A glycine set between two leucines, where a helix gave way to a loop, was the landmark of this site on the target, a bacterial CopZ zinc binding domain-containing protein.

Target sequence: MPRAACPQCGAIGRIVSSVTLEAMLKPEAKARRGGGPYHFCKTPECPVVYYPEDGTAPFDTGDVRVTVFQKSTDPERLVCYCFEHRVSEIEAEVARTGTSKVPDEIAEKCRLGLEHCEDANPQGSCCLGNVRQVVRAAQARRAGGEAPAPAAPAEVEPESCCCGPAHCELPAPAE

Starting minibinder: GRRRRLMRKLALLAIAIEYEIKKGLDLARHILKVLRKFGIDINDPDVREFLREQKEKYGNDAFEEVLRQ

Structure prediction before any mutation:
């Protein structure tokens, strides 16, 4: 039975659309693409980025035209692809001020309809969760600790996600 | 008020179009996404005129693709 598990690391990956694959795969890799749905592997140590449901002929980091946030430790990598925010930018801001304005800036741009995560982000979806994780990890390091385990509350409202239509609707203008 | 709200939405769409053109991505899909997000009726004559103006401004086939929806 086909499962959504990564053929390399076994983790369950989210489905990504064909739009994401067309945008993210290098031209030579696109020629090898199968017709069925693909999943995104977010496991940091795993070289697989996209895999089909049956696990055959997956795409790895070398097949993707951008650095994948989850697969690299480079501080210059993007964490927000739509609006081009780098991990180092956020880390420097938190080191200097204790917080970051980047999550709010992204949310405002999403409210204005400027996001295009499906064709910009290798994961095919909103970056705000990843951005907030970078902020929290940087805040923990400033406080003299290691980055917290993922058990921290992740109550980022889905409605603040760039891809959620209910949260991207314009407020009614004052008349 | 309804027409005034539409004109404001179209002004925001114009900003989004300029931004997306600068990034060089699939403009037609982005326009359709923004139309849906803001609840803009593509059959509204003001919307169709706006899209024709954008086509003239940028010369991009994406606007004609959107108008065929």
């Amino acid at each position: 039975m086909p499962r959504a598990a990564c053929p390399q690391c076994g983790a369950i990956g989210r489905i990504v659309s064909s739009v994401t694959l067309e945008a993210m795969l290098k031209p030579e890799a696109k020629a090898r693409r199968g017709g069925g749905p693909y999943h995104f592997c977010k496991t940091p140590e795993c070289p697989v980025v996209y895999y089909p449901e049956d696990g055959t002929a997956p795409f790895d980091t070398g097949d993707v035209r951008v650095t994948v946030f989850q697969k690299s430790t480079d501080p210059e990598r993007l964490v927000c692809y739509c609006f081009e925010h780098r991990v180092s930018e956020i880390e420097a801001e938190v080191a200097r001020t204790g917080t970051s304005k980047v999550p709010d800036e992204i949310a405002e741009k999403c409210r204005l309809g400027l996001e295009h995560c499906e064709d910009a982000n290798p994961q095919g979806s909103c970056c705000l969760g990843n951005v907030r994780q970078v902020v929290r990890a940087a805040q923990a390091r400033r406080a003299g600790g290691e980055a917290p385990a993922p058990a921290a509350p992740a109550e980022v409202e889905p409605e603040s996600c760039c891809c959620g239509p209910a949260h991207c609707e314009l407020p009614a203008p004052a008349e | 008020g309804r027409r005034r709200r539409l004109m404001r939405k179209l002004a925001l769409l114009a900003i989004a179009i300029e931004y997306e053109i600068k990034k060089g991505l699939d403009l037609a899909r982005h326009i359709l996404k923004v139309l849906r997000k803001f609840g803009i009726d593509i059959n509204d004559p003001d919307v169709r005129e706006f899209l024709r103006e954008q086509k003239e401004k940028y010369g991009n086939d994406a606007f004609e693709e959107v108008l065929r929806q």

All structures and binding changes here were computed by a model, not measured. Each variant edited the incumbent, the best binder so far.

The first variant was R8K+K9F, in the binder's first helix, where Arg8 rested against target Pro173 and Lys9 grazed target Leu170. Predicted binding was reduced. The model could not place this variant reliably, so no contacts explained the loss.

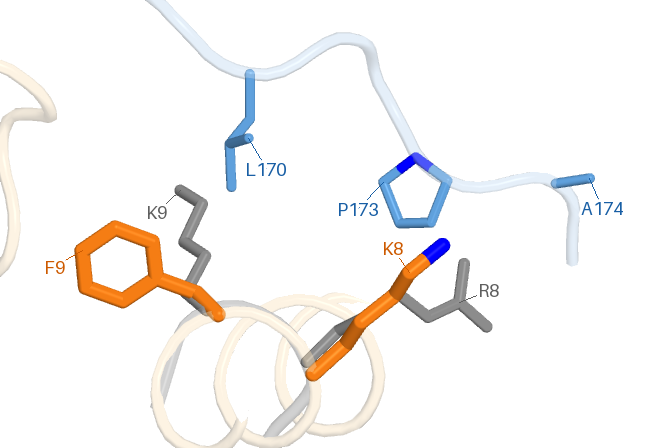
R8K+K9F is overlaid on the incumbent's pose near target Leu170 and Pro173, with old side chains gray, new ones orange and target residues blue. In every panel, a dashed line is a polar contact in that particular model; the description keeps to bonds found in a majority of the models.

E20F replaced a first-helix glutamate that lay near another negative charge, target Asp119. The edit was computed to be favorable and was carried forward. Phe20 packed against target Leu114, probably trading repulsion for hydrophobic contact. Binder His30 also gained contacts with target His116 and Asp119, and binder Val34 with target Gly113, although binder Lys33 lost its salt bridge to target Glu115.

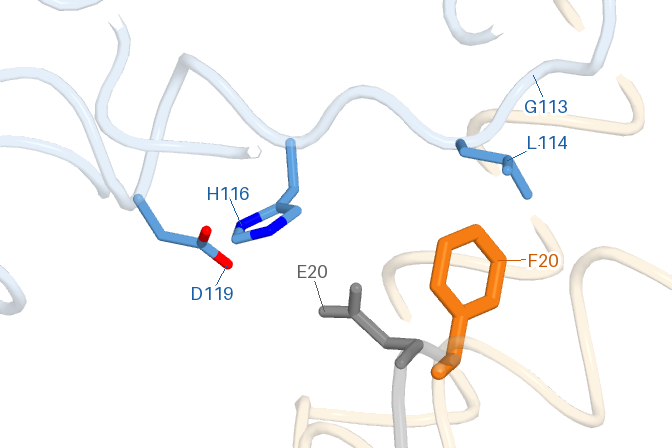
E20F is shown with target Gly113, Leu114, His116 and Asp119.

In R8E+R29H, the outgoing Arg8 had touched target Pro173 and hydrogen-bonded to the backbone of target Pro171, while Arg29, in the second helix, had leaned on target Val19. The predicted effect was negative. Glu8 found no lasting partner and His29 only brushed target Glu118. Losing either arginine could have been responsible.

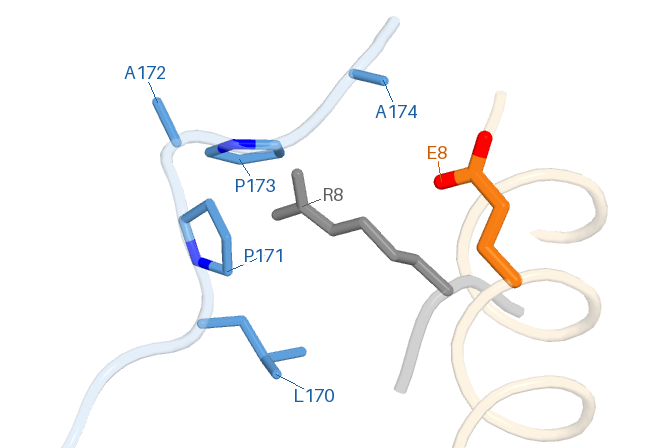
R8E appears beside the target stretch from Leu170 to Ala174.

R29K+F38S changed two second-helix residues, Arg29 against target Val19 and Phe38 against target Leu170. By the model, this variant was less likely to bind. Lys29 made no stable contact, and Ser38 hydrogen-bonded to the backbone of target Leu112. That bond apparently could not repay the lost packing, though neither edit was isolated.

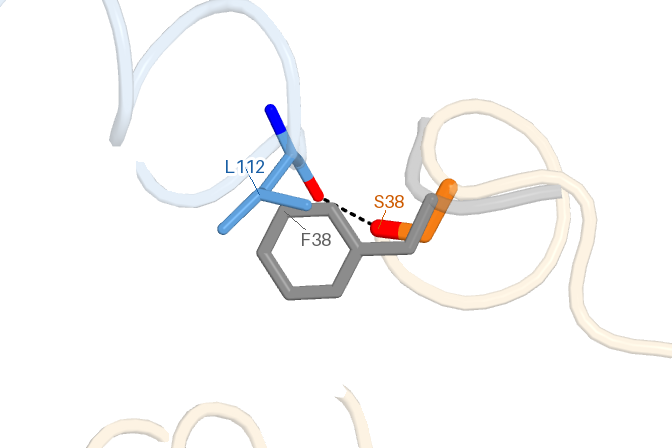
F38S is shown near target Leu112, with the old binder overlaid on the new pose.

R8E+F38R replaced the arginine at target Pro171 and Pro173 and the ring at target Leu170. The pair was predicted to weaken binding. Glu8 again had no partner, while Arg38 hydrogen-bonded to the backbone of target Arg111. A charged side chain may have been a poor substitute for the ring, but R8E could also have contributed.

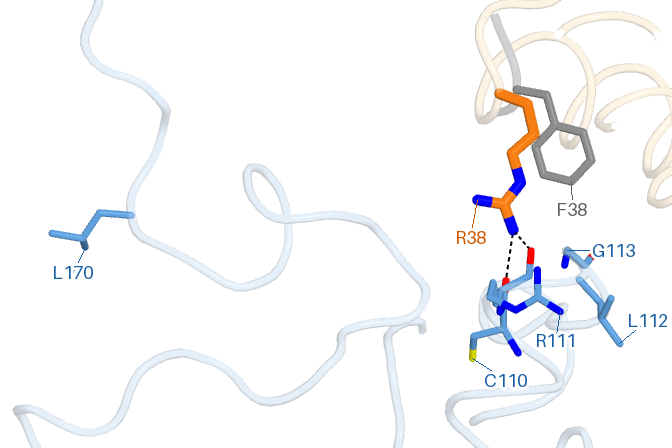
F38R is drawn with target Arg111, Leu112 and Leu170.

F20L+R29A shrank the side chains lying against target Leu114 and Val19, respectively. Predicted binding was greatly reduced. No dependable pose emerged, and stripping surface from both contacts at once was a plausible cause.

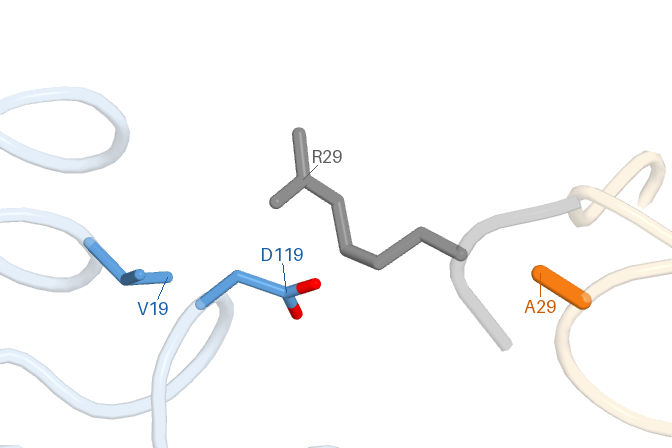
R29A is shown with target Val19 and Asp119.

K33M altered a second-helix lysine that hydrogen-bonded to the backbone of target Glu115. It was computed to be strongly unfavorable. The model settled on no clear arrangement. Methionine kept much of lysine's length but lacked its charged amino group, suggesting that this hydrogen-bonding tip mattered.

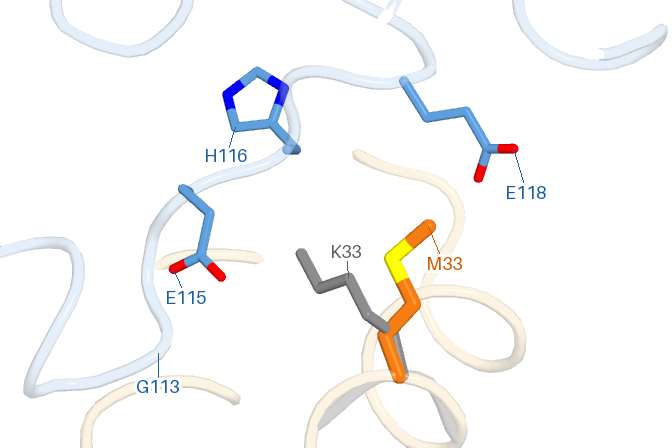
K33M is overlaid on the incumbent's pose near target Gly113, Glu115 and His116.

H30F+F38R removed His30, which touched target His116 and hydrogen-bonded to target Asp119, together with the ring against target Leu170. The predicted effect was strongly negative, and the binder's placement was uncertain. Phenylalanine could not have kept the bond to the aspartate, but its share of the loss could not be separated from that of F38R.

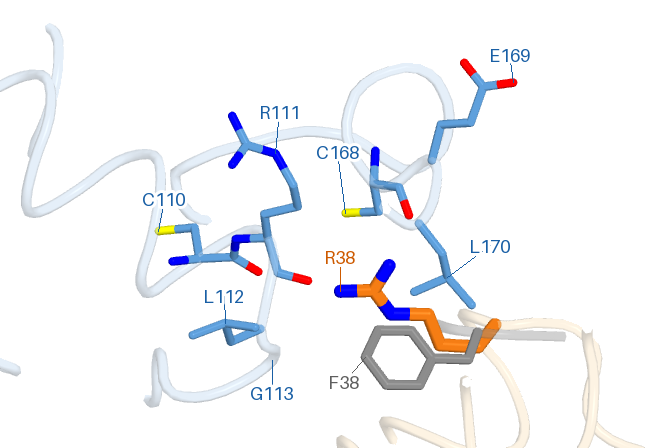
F38R is overlaid on the incumbent's pose near target Arg111, Leu112 and Leu170.

L12K+D26N changed Leu12, a first-helix residue against target Leu170, and Asp26, a loop residue with no lasting target contact. Predicted binding improved, and both edits joined the incumbent. Lys12 lay against target Leu112, presumably through its hydrocarbon stem, while Asn26 remained unengaged. Contacts with target Cys168, Leu170 and Pro173 fell away, suggesting that they were dispensable. Neither edit could be credited alone.

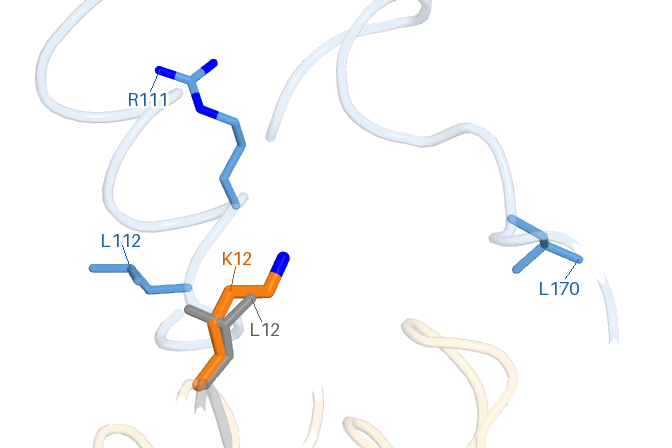
L12K appears with target Arg111, Leu112 and Leu170.

Q54E put a charge in the third helix, in place of a glutamine that had no regular partner on the target. Predicted binding was essentially unchanged, and the incumbent stayed. Glu54 was equally unengaged, which probably explained the result.

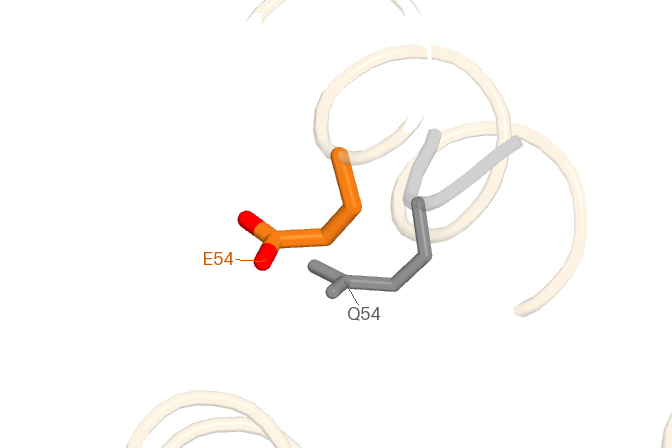
Q54E is shown with no target residue near enough to draw.

K33T put threonine in place of the lysine bonded to the backbone of target Glu115. This variant was far less likely to bind, by the model, and could not be positioned with confidence. Since both a long nonpolar replacement and a short polar one had fared badly, the position seemed to need reach combined with a charged hydrogen-bond donor.

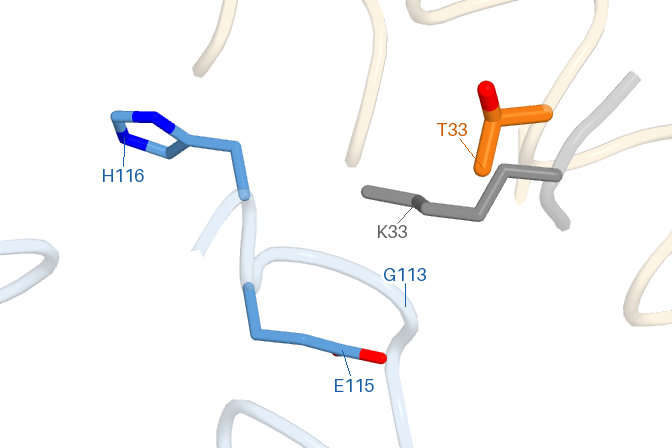
K33T is drawn with target Gly113, Glu115 and His116.

F38Y added a hydroxyl to Phe38, which in this incumbent rested on target Leu112. The edit was computed to be unfavorable. Tyr38 kept that packing and hydrogen-bonded to the same leucine's backbone, while binder Lys12 came near the like charge of target Arg111. Serine, arginine and tyrosine at this position had each gained a backbone bond in a losing variant, perhaps because taking a polar group out of water cost more than the bond returned.

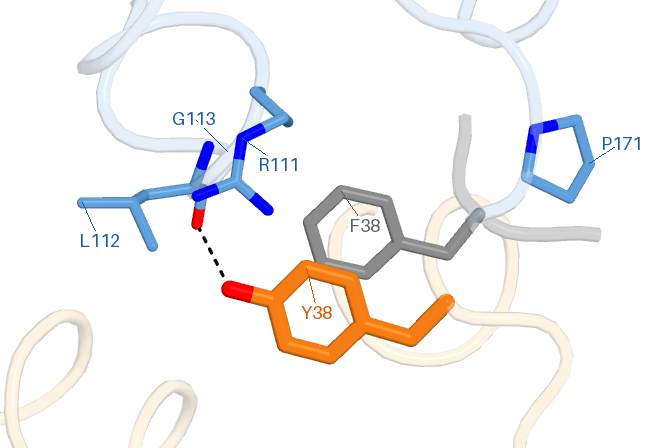
F38Y is shown beside target Arg111, Leu112 and Gly113.

H30N+Q54E replaced the second-helix histidine that engaged target His116 and Asp119, along with the unengaged Gln54. The pair was predicted to strengthen binding, and both edits were kept. Asn30 only skimmed target Glu115, His116 and Asp119, but binder Lys33 and Lys37 gained hydrogen bonds to the target backbone at Gly113 and Cys162, respectively. Because Q54E alone had been neutral, H30N was the likely cause, its smaller side chain perhaps letting the helix seat better.

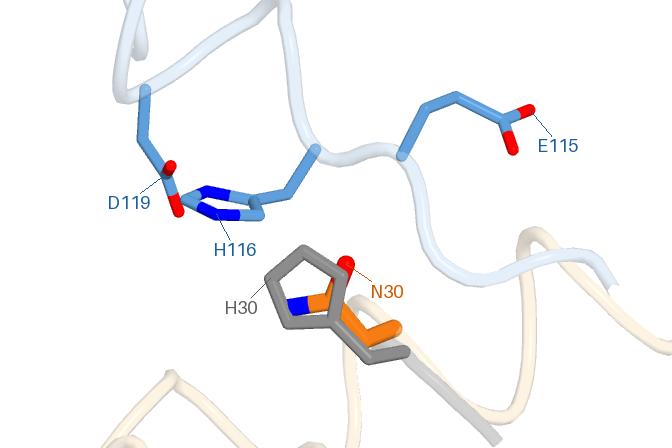
H30N appears with target Glu115, His116 and Asp119.

N30R+R68K changed that lightly touching asparagine and a fourth-helix arginine with no stable target contact. Predicted binding was sharply reduced. Arg30 met target His116 and formed a salt bridge with target Asp119, but the binder shifted. Arginine's bulk may have displaced the helix, although R68K was not tested separately.

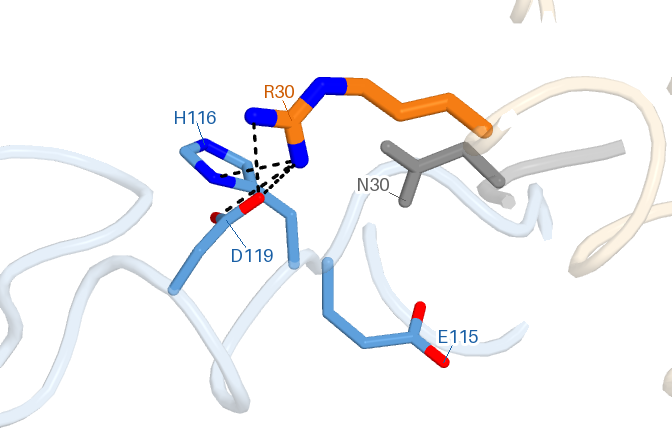
N30R is drawn with target Glu115, His116 and Asp119.

K23L+K37V replaced two lysines. Lys23, in the first helix, grazed target Glu84. Lys37, in the second, hydrogen-bonded to the target backbone at Cys110 and Cys162, formed a salt bridge with target Glu115 and lay against target Cys168. The predicted effect was strongly negative, with no trustworthy pose. Valine could make none of those polar bonds, so K37V was the likelier cause, though unproven.

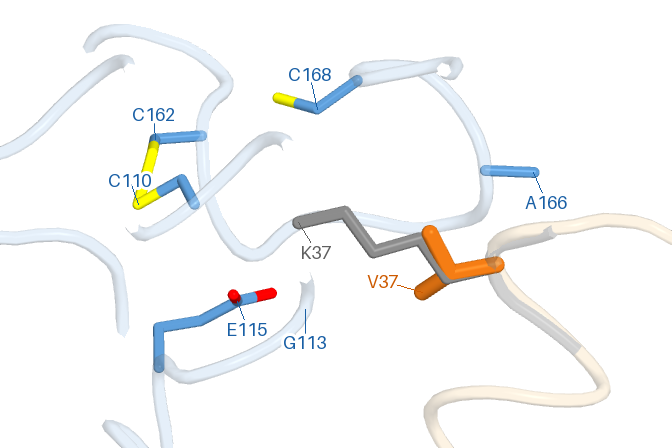
K37V is overlaid on the incumbent's pose near target Cys110, Glu115, Cys162 and Cys168.

N30Q+K37Y lengthened the asparagine skimming target Asp119 and replaced the lysine bonded to target Cys110, Glu115 and Cys162. It was predicted to weaken binding greatly. Gln30 hydrogen-bonded to target Asp119, Tyr37 rested on target Gly113 and Pro173, and binder Lys33 exchanged its bond to target Gly113 for a salt bridge with target Glu115. Losing the Lys37 network probably hurt, and extra length at binder position 30 may have too.

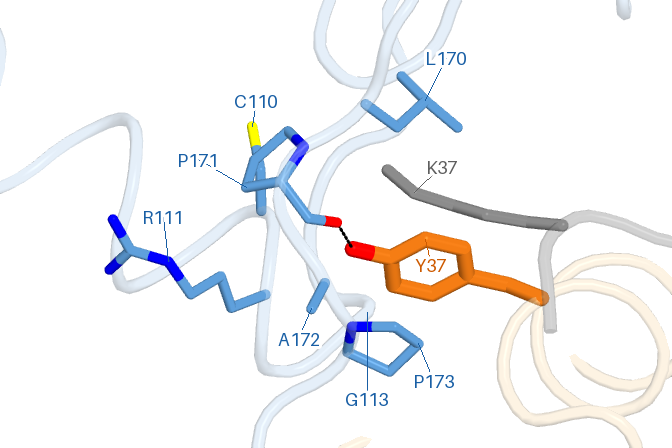
K37Y is shown with target Cys110, Gly113 and Pro173.

The best design overall carried L12K+E20F+D26N+H30N+Q54E, and its predicted binding was greatly improved over the start, with a confidently modelled interface.

Final sequence: GRRRRLMRKLAKLAIAIEYFIKKGLNLARNILKVLRKFGIDINDPDVREFLREEKEKYGNDAFEEVLRQ

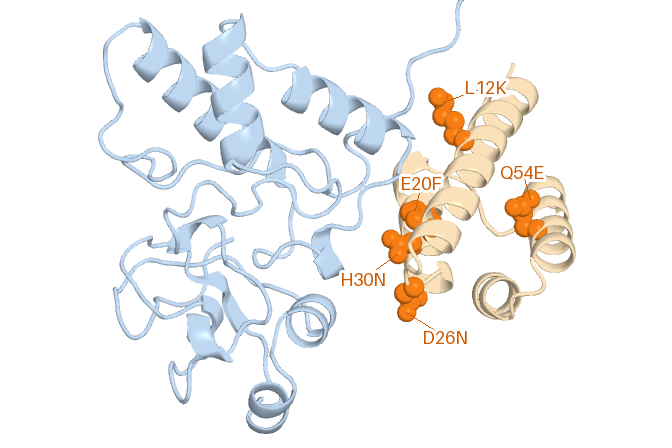
The whole final complex is shown with the target pale blue, the binder pale orange and side chains that differ from the start as orange spheres.

For this target, the predictions favored lysines at binder positions 33 and 37. Lys33 reached the target backbone at Gly113 and Glu115, while Lys37 reached it at Cys110 and Cys162 and paired with the charge of target Glu115. They also favored nonpolar cover for the glycine and its flanking leucines: binder Tyr19 and Phe20 on target Leu114, binder Val34 on target Gly113, and binder Phe38 and probably the stem of Lys12 on target Leu112. Binder Leu25 lay on target His116, binder Arg29 joined target Val19 and Asp119, and a compact, polar asparagine did best at binder position 30.

The predictions argued against an acid at binder position 20, polar replacements for Phe38, and short or uncharged residues in place of Lys33. Less directly, through paired edits, they argued against giving up binder Arg29 or Lys37, or adding bulk at position 30. An added hydrogen bond or salt bridge did not by itself ensure better predicted binding.